Q: The target is the Coenzyme Q-binding protein COQ10 START domain-containing protein from a BD1-7 clade bacterium.

Target sequence: MPLHYIEERTIDAPAETVFDVIADFPNYAEWNPWIERVEGKPEPGADLVVDSVMGNRRPKFRHRMLTADRPYVFHWCDLGWFTLFAKGERKRTIEPVTDIQCVYRVELNVTGSGSGLASLFFGKFMKNGLNGEASGLKTRAEQLHKQA

Starting nanobody, numbered sequentially: QVQLQESGGGLVQAGGSLRLSCAASGRTDSTYPMGWFRQAPGKEREFVATIYYTGTITYYTDSVKGRFTISRDNAKNTVYLQMNSLKPDDTAVYYCAAKTSFGAPFYDSGGYNYWGQGTQVTVSS

Backbone model:
């Protein structure tokens, strides 16, 4: 059974501001509770290394950029041996409502024969991480917009 | 491909209630925001309501605020429009639609690529 986690936020900032926070890979720790930084370029086809926070561990995971369509879509997928059992794909979308407000959505899809086991051991971690990421992005983008 | 089918329309007296349903099929893993539009005879299609995937973010046109409630059941791939305190001016064909363009505003029918065939709602005095 595939796993599907989604968070949505109304963000009182321009869509471009939100996208630019997401694309600012070295500074993820300033807003993101489960990613310290991302190594690589925010360009389609690029290989990335995501420096993760997973309880008391700091594992690194390879990803591939799929789409970076400023300011609307930022999309990557997992790479590596884990994808034989559970493949994760994270898609962020940003929909302008006004010039200074947007709807942000982040989707985490986990598929594969091991997805049920992944949910058993890591489901709460993934759900909490995604929720905290969405809230952190909202706070960061709104702070930047207010200071402009 | 997403296919949308509305149901629940009909004839109701003013002050009454109806619940419209929109069942989605095809690519059921789609997380599109969903909307309702309506078209009265001789008028252009107008926005009624939109609901985002989690169900916590909704928008309504002013004339239906407080009377209509949009909701969704993602396990059934179905969106509902609960229509209370109906007025003759609510008489229209109601269309369900999936918002596939993230750059278009939620009230703009041009941002919706998949549409149902419509269901008639008639409110008599």
């Amino acid at each position: 059974m595939p796993l599907h986690y989604i968070e949505e936020r109304t963000i009182d900032a321009p869509a471009e501001t939100v996208f630019d926070v997401i694309a600012d890979f070295p500074n993820y720790a300033e807003w993101n509770p489960w990613i310290e930084r991302v190594e690589g370029k925010p360009e389609p086809g690029a290989d990335l290394v995501v420096d993760s926070v997973m309880g008391n561990r700091r594992p690194k995971f390879r990803h591939r950029m799929l789409t970076a369509d400023r300011p609307y879509v930022f999309h990557w997928c997992d790479l590596g041996w884990f994808t034989l059992f559970a493949k994760g794909e994270r898609k962020r979308t940003i929909e302008p409502v006004t010039d200074i407000q947007c709807v942000y959505r982040v989707e985490l899809n986990v598929t594969g024969s091991g997805s049920g086991l992944a949910s058993l051991f890591f489901g709460k971690f993934m759900k909490n991480g995604l929720n905290g990421e969405a809230s952190g992005l909202k706070t960061r983008a709104e702070q930047l917009h207010k200071q402009a | 491909q997403v296919q949308l089918q509305e149901s629940g329309g009909g004839l109701v007296q003013a002050g009454g209630s109806l619940r419209l349903s929109c069942a989605a099929s095809g690519r059921t893993d789609s997380t599109y925001p969903m909307g309702w539009f309506r078209q009265a005879p001789g008028k252009e299609r107008e926005f009624v309501a939109t609901i985002y995937y989690t169900g916590t973010i909704t928008y309504y046109t002013d004339s239906v605020k407080g009377r209509f409630t949009i909701s969704r059941d993602n396990a059934k791939n179905t969106v509902y429009l609960q229509m209370n305190s109906l007025k003759p001016d609510d008489t229209a064909v109601y269309y369900c639609a999936a918002k596939t363009s993230f750059g278009a505003p939620f009230y703009d029918s041009g941002g919706y690529n998949y549409w149902g065939q419509g269901t008639q709602v008639t409110v008599s005095s």

A: Every structure and binding effect described here is computed rather than measured.

Q: The first design pairs p.Gly103Ile with p.Phe106His in the nanobody's CDR3. Gly103 grazes target Tyr72, and Phe106 grazes target Val97. What happens?

A: It is predicted to bind far better and becomes the incumbent. Ile103 packs against target Tyr72, and His106 makes a backbone hydrogen bond with target Glu95. Packing is lost between binder Thr31 and target His4, and between binder Phe102 and target Glu95. Giving the aromatic ring a hydrophobic partner plausibly helps, but neither mutation is tried alone.

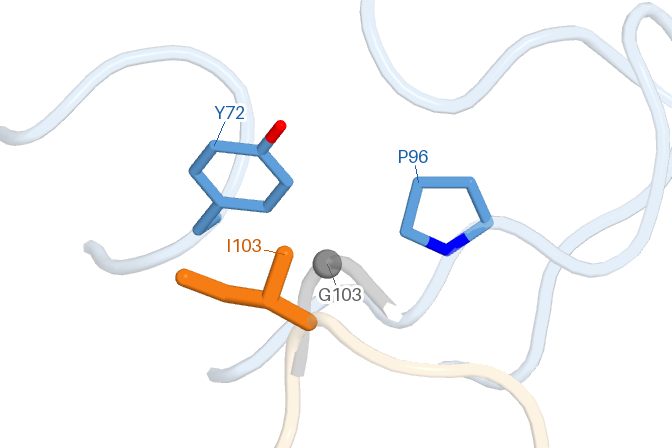
Close-up of p.Gly103Ile near target Tyr72 and Pro96, with the old side chain gray, the new one orange and target residues blue. Here and below, any dashes link polar atoms that lie close in one sampled model; only those that persist from model to model count as bonds in the text.

Q: In CDR2, Ile57 rests against target Glu8 and Arg9. What does p.Ile57Val do?

A: Predicted affinity rises, making this the incumbent. Val57 keeps those contacts and adds target Val103. Binder Thr56 now hydrogen-bonds to the backbone of target Glu8, and binder Tyr59 to target Gln101. The shorter side chain may let the loop settle closer to the strands.

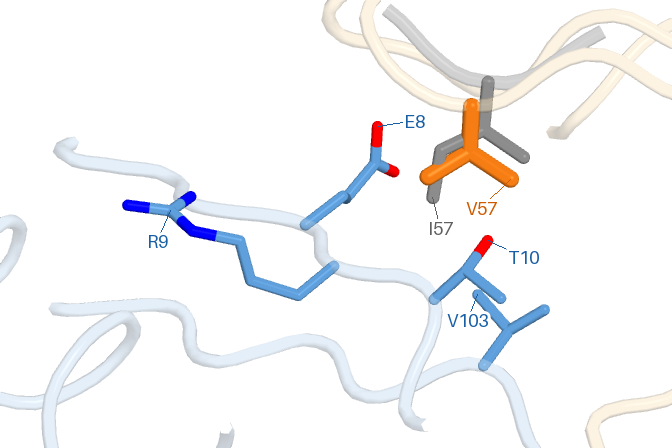
p.Ile57Val beside target Glu8, Arg9 and Val103.

Q: What about p.Ala104Ile, p.Gly111Ala and p.Asn113Asp in CDR3? Ala104 brushes target Glu95, while the others make no steady contact.

A: Computed binding goes down sharply, and no reliable pose emerges. Any of the three could be disturbing the loop's shape.

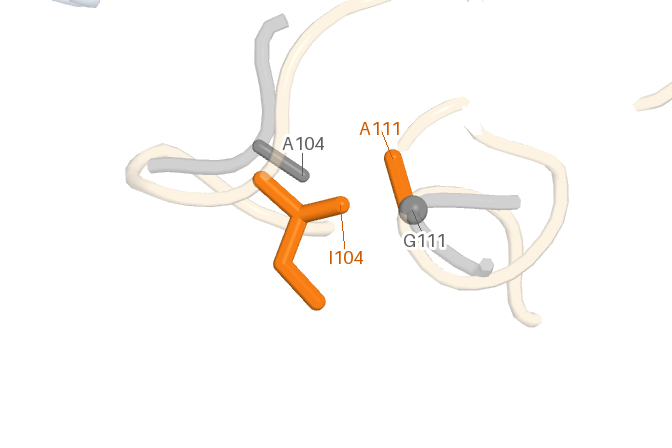
p.Ala104Ile and p.Gly111Ala, with no target residue close enough to draw.

Q: And p.Ala104Ile alone, replacing that light touch on target Glu95?

A: It is a large predicted loss, again without a dependable pose, so this mutation could account for the previous result. A bulky, branched side chain may not fit the loop here.

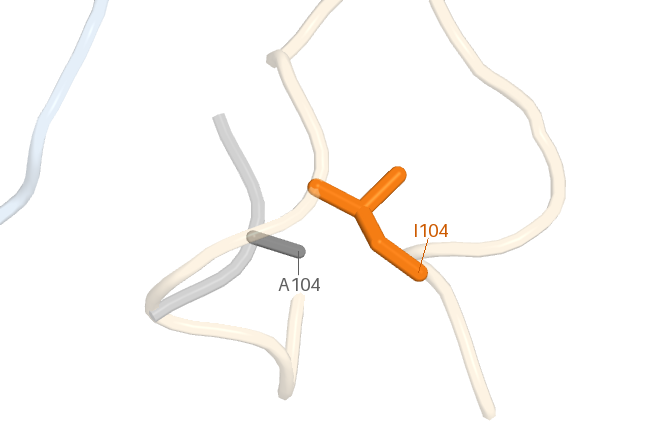
p.Ala104Ile, with no target residue within drawing range.

Q: Next come p.Tyr53Gln in CDR2 and p.Tyr107Asn in CDR3. Tyr53 packs on target Ile6 and makes a backbone hydrogen bond with Glu8; Tyr107 skims target Val97.

A: The calculation strongly disfavors the pair and cannot place the nanobody with confidence. Glutamine may cover the hydrophobic Ile6 poorly, though the other lost ring could matter too.

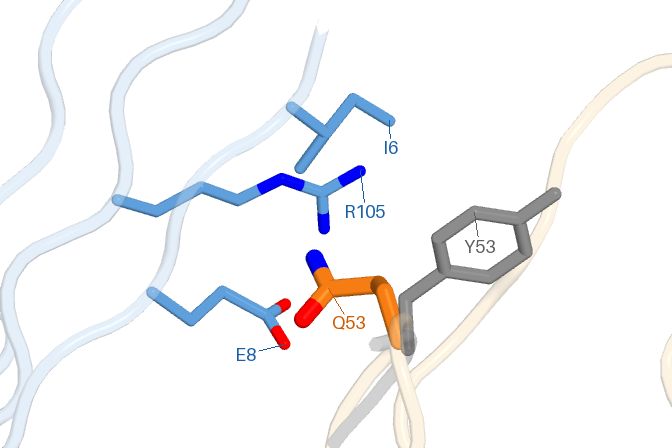
p.Tyr53Gln laid onto the earlier pose, near target Ile6, Glu8 and Arg105.

Q: How do p.Pro33Tyr, p.Tyr59Trp and p.Pro105Ala fare? Pro33 in CDR1 grazes target Arg105, Tyr59 bonds to target Gln101 and packs on Val103, and Pro105 in CDR3 brushes target Glu95, Pro96 and Val97.

A: Predicted affinity falls steeply, leaving the pose uncertain. Tryptophan lacks tyrosine's hydroxyl, and replacing prolines may loosen the loops, but these effects cannot be separated.

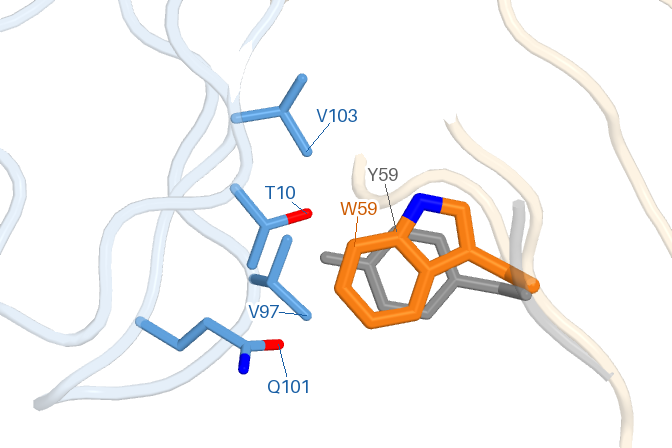
p.Tyr59Trp laid onto the earlier pose, near target Gln101 and Val103.

Q: Consider p.Tyr52Phe, p.Tyr59His and p.Ile103Leu. Tyr52 in CDR2 hydrogen-bonds to target Glu95 and packs on it and Val103. Tyr59 contacts target Gln101 and Val103, and Ile103 meets target Tyr72.

A: This design is predicted to bind much worse, with no trustworthy pose. Phenylalanine has no hydroxyl to offer the Glu95 carboxylate, histidine may fall short of Gln101, and leucine branches differently. Each could contribute.

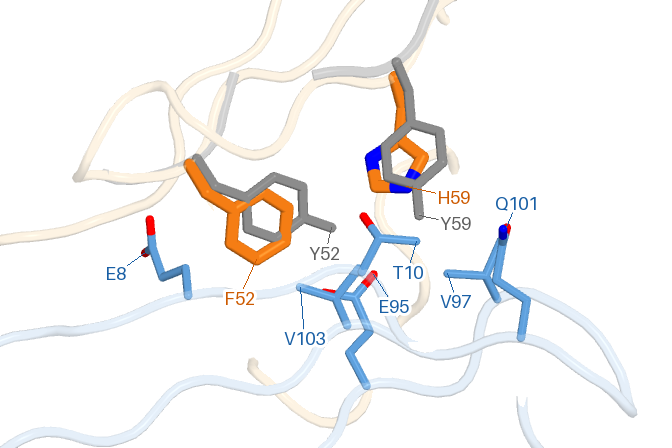
p.Tyr52Phe and p.Tyr59His near target Glu95, Gln101 and Val103.

Q: What of p.Tyr52Leu, p.Val57Arg and p.Pro105Ala? Tyr52 holds target Glu95 and Val103, Val57 packs on target Glu8, Arg9 and Val103, and Pro105 lightly touches target Glu95 through Val97.

A: The predicted loss is large and the pose unresolved. Leucine cannot keep tyrosine's hydrogen bond, and arginine may crowd a spot where valine is preferred even to isoleucine.

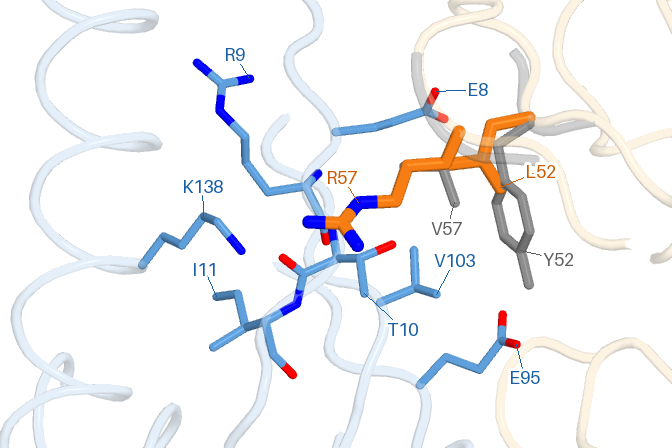
p.Val57Arg and p.Tyr52Leu laid onto the earlier pose, near target Glu8, Arg9, Glu95 and Val103.

Q: Another design combines p.Thr31Ser, p.Tyr52Leu and p.Ala104Lys. Thr31 in CDR1 packs on target Ile6 and hydrogen-bonds with Arg105. Tyr52 bonds to target Glu95, which Ala104 just reaches.

A: Computed binding drops heavily, with no convincing placement. Serine lacks a methyl group that may pack on Ile6, but the missing tyrosine or the enlarged residue 104 could equally be responsible.

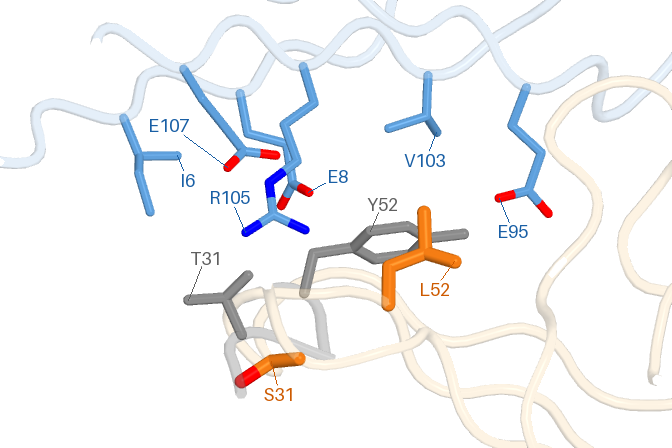
p.Tyr52Leu and p.Thr31Ser near target Ile6, Glu95, Val103 and Arg105.

Q: Thr100 in CDR3 has no steady target contact. What follows from p.Thr100Ala?

A: The calculation strongly disfavors it. Ala100 makes no steady contact either, yet binder Ile103 loses target Tyr72, while binder Phe102 gains target Arg105 and binder His106 gains target Val97. Threonine may therefore help position the loop.

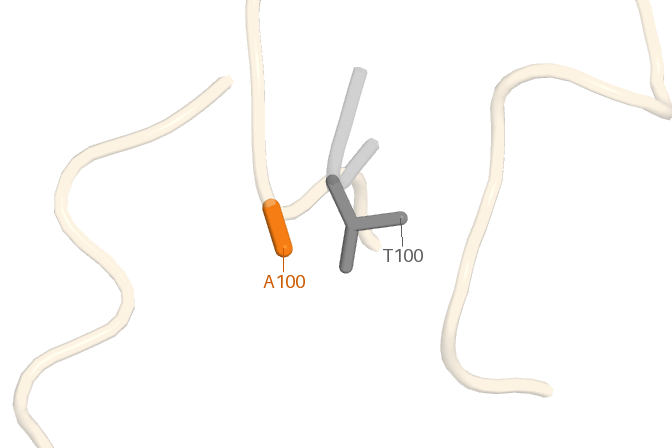
p.Thr100Ala, with no target residue near enough to show.

Q: What about p.Tyr53Arg, p.Thr56Arg and p.Ala104Ile? Tyr53 contacts target Ile6 and Glu8, Thr56 bonds to that glutamate's backbone, and Ala104 grazes target Glu95.

A: Predicted affinity falls a long way, and no firm pose appears. Since p.Ala104Ile does that alone, little can be inferred about the arginines.

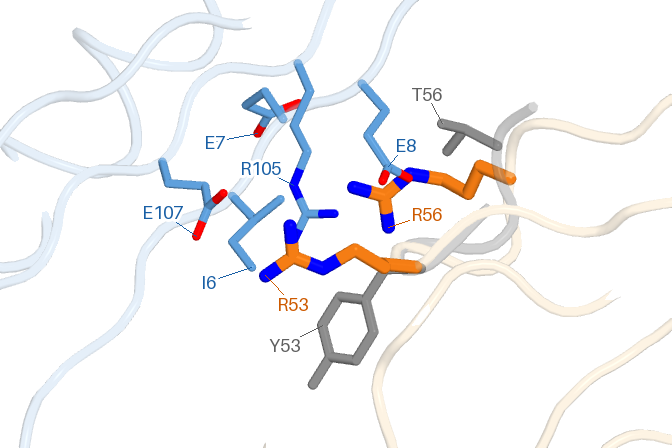
p.Tyr53Arg and p.Thr56Arg laid onto the earlier pose, near target Ile6, Glu8 and Arg105.

Q: Now take p.Tyr52Leu, p.Ile103Gly and p.Ala104Val, at residues touching target Glu95 and Val103, Tyr72, and Glu95, respectively.

A: The design is predicted to bind far worse and has no reliable pose. It removes the tyrosine hydroxyl and the side chain that meets Tyr72, and enlarges residue 104, all plausible costs.

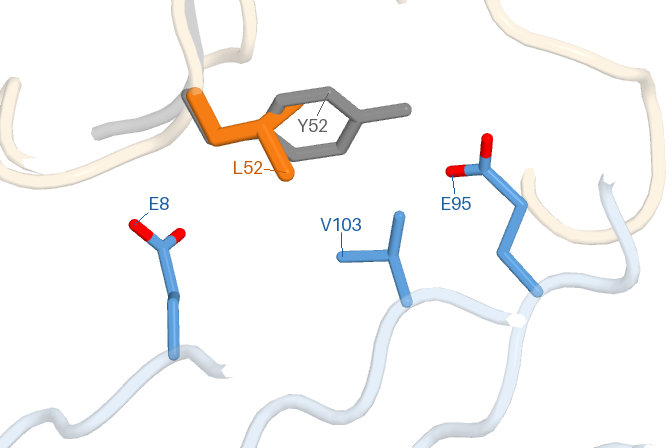
p.Tyr52Leu near target Glu8, Glu95 and Val103.

Q: Phe102 in CDR3 packs against target Thr93. How does p.Phe102Thr fare?

A: It brings a large predicted loss and an uncertain pose. In this incumbent, the ring may provide packing or loop support that threonine cannot.

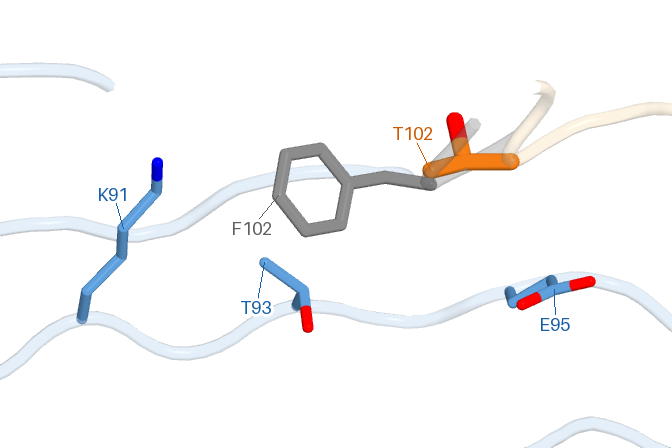
p.Phe102Thr near target Lys91, Thr93 and Glu95.

Q: And p.Phe102Thr with p.Asp108Arg and p.Asn113Asp? Phe102 lies against target Thr93, whereas Asp108 and Asn113, also in CDR3, have no steady contact.

A: This is a predicted gain and becomes the incumbent. Thr102 only brushes target Ile94 and Glu95, and neither Arg108 nor Asp113 steadily touches the target. The contacts do not explain the reversal. One or both charge changes may help the loop accommodate threonine.

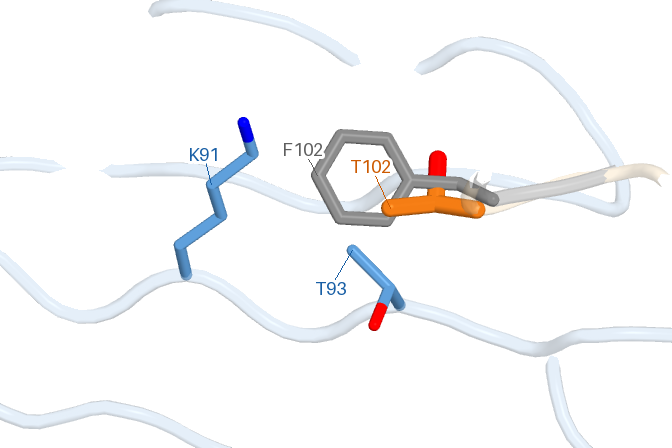
p.Phe102Thr near target Lys91 and Thr93.

Q: What happens with p.Tyr52Phe, p.Tyr53Phe and p.Thr56Asn? Tyr52 bonds to target Glu95, Tyr53 contacts target Ile6 and Glu8, and Thr56 bonds to the Glu8 backbone.

A: Computed binding goes down sharply, without a credible pose. Keeping the rings is not enough in this combination, perhaps because hydroxyls at 52 and 56 supply the hydrogen bonds.

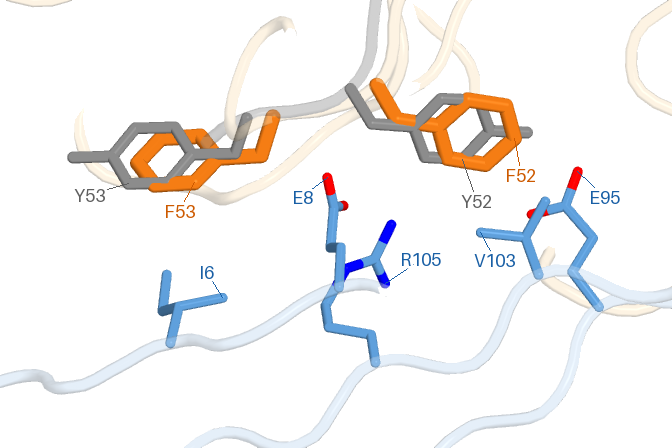
p.Tyr52Phe and p.Tyr53Phe near target Ile6, Glu8, Glu95 and Val103.

Q: Which design is best overall?

A: The one carrying p.Ile57Val, p.Phe102Thr, p.Gly103Ile, p.Phe106His, p.Asp108Arg and p.Asn113Asp. It is predicted to bind far better than the start, with a confidently modelled interface.

Final sequence: QVQLQESGGGLVQAGGSLRLSCAASGRTDSTYPMGWFRQAPGKEREFVATIYYTGTVTYYTDSVKGRFTISRDNAKNTVYLQMNSLKPDDTAVYYCAAKTSTIAPHYRSGGYDYWGQGTQVTVSS

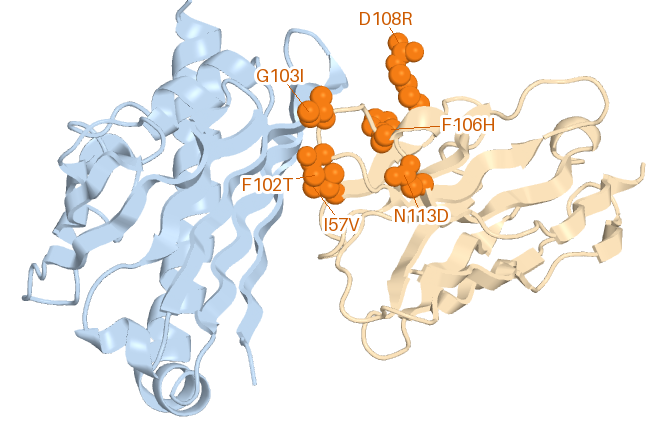
The final complex, with the target pale blue, the binder pale orange and side chains that differ from the start as orange spheres.

Q: What does this target want from a binder?

A: The predictions favor covering its strands with a mix of close packing and hydrogen bonds. Target Glu95 takes a hydrogen bond from binder Tyr52 and a salt bridge from binder Lys99. Target Glu8 bonds with binder Tyr53, Thr54 and Thr56, while target Arg105 and Gln101 bond with binder Thr31 and Tyr59, respectively. Target Ile6 is covered by binder Thr31, Tyr53 and Thr54, and target Val103 by binder Tyr52, Val57 and Tyr59. The favored designs have a compact hydrophobic residue at binder position 57 and an isoleucine at 103 against target Tyr72.

The calculation disfavors enlarging binder Ala104, trimming Thr100 to alanine, and swapping Phe102 for threonine without the accompanying charge changes. Every design replacing binder Tyr52, Tyr53 or Tyr59 is also disfavored, although each carries other mutations, so keeping those tyrosines is the cautious reading.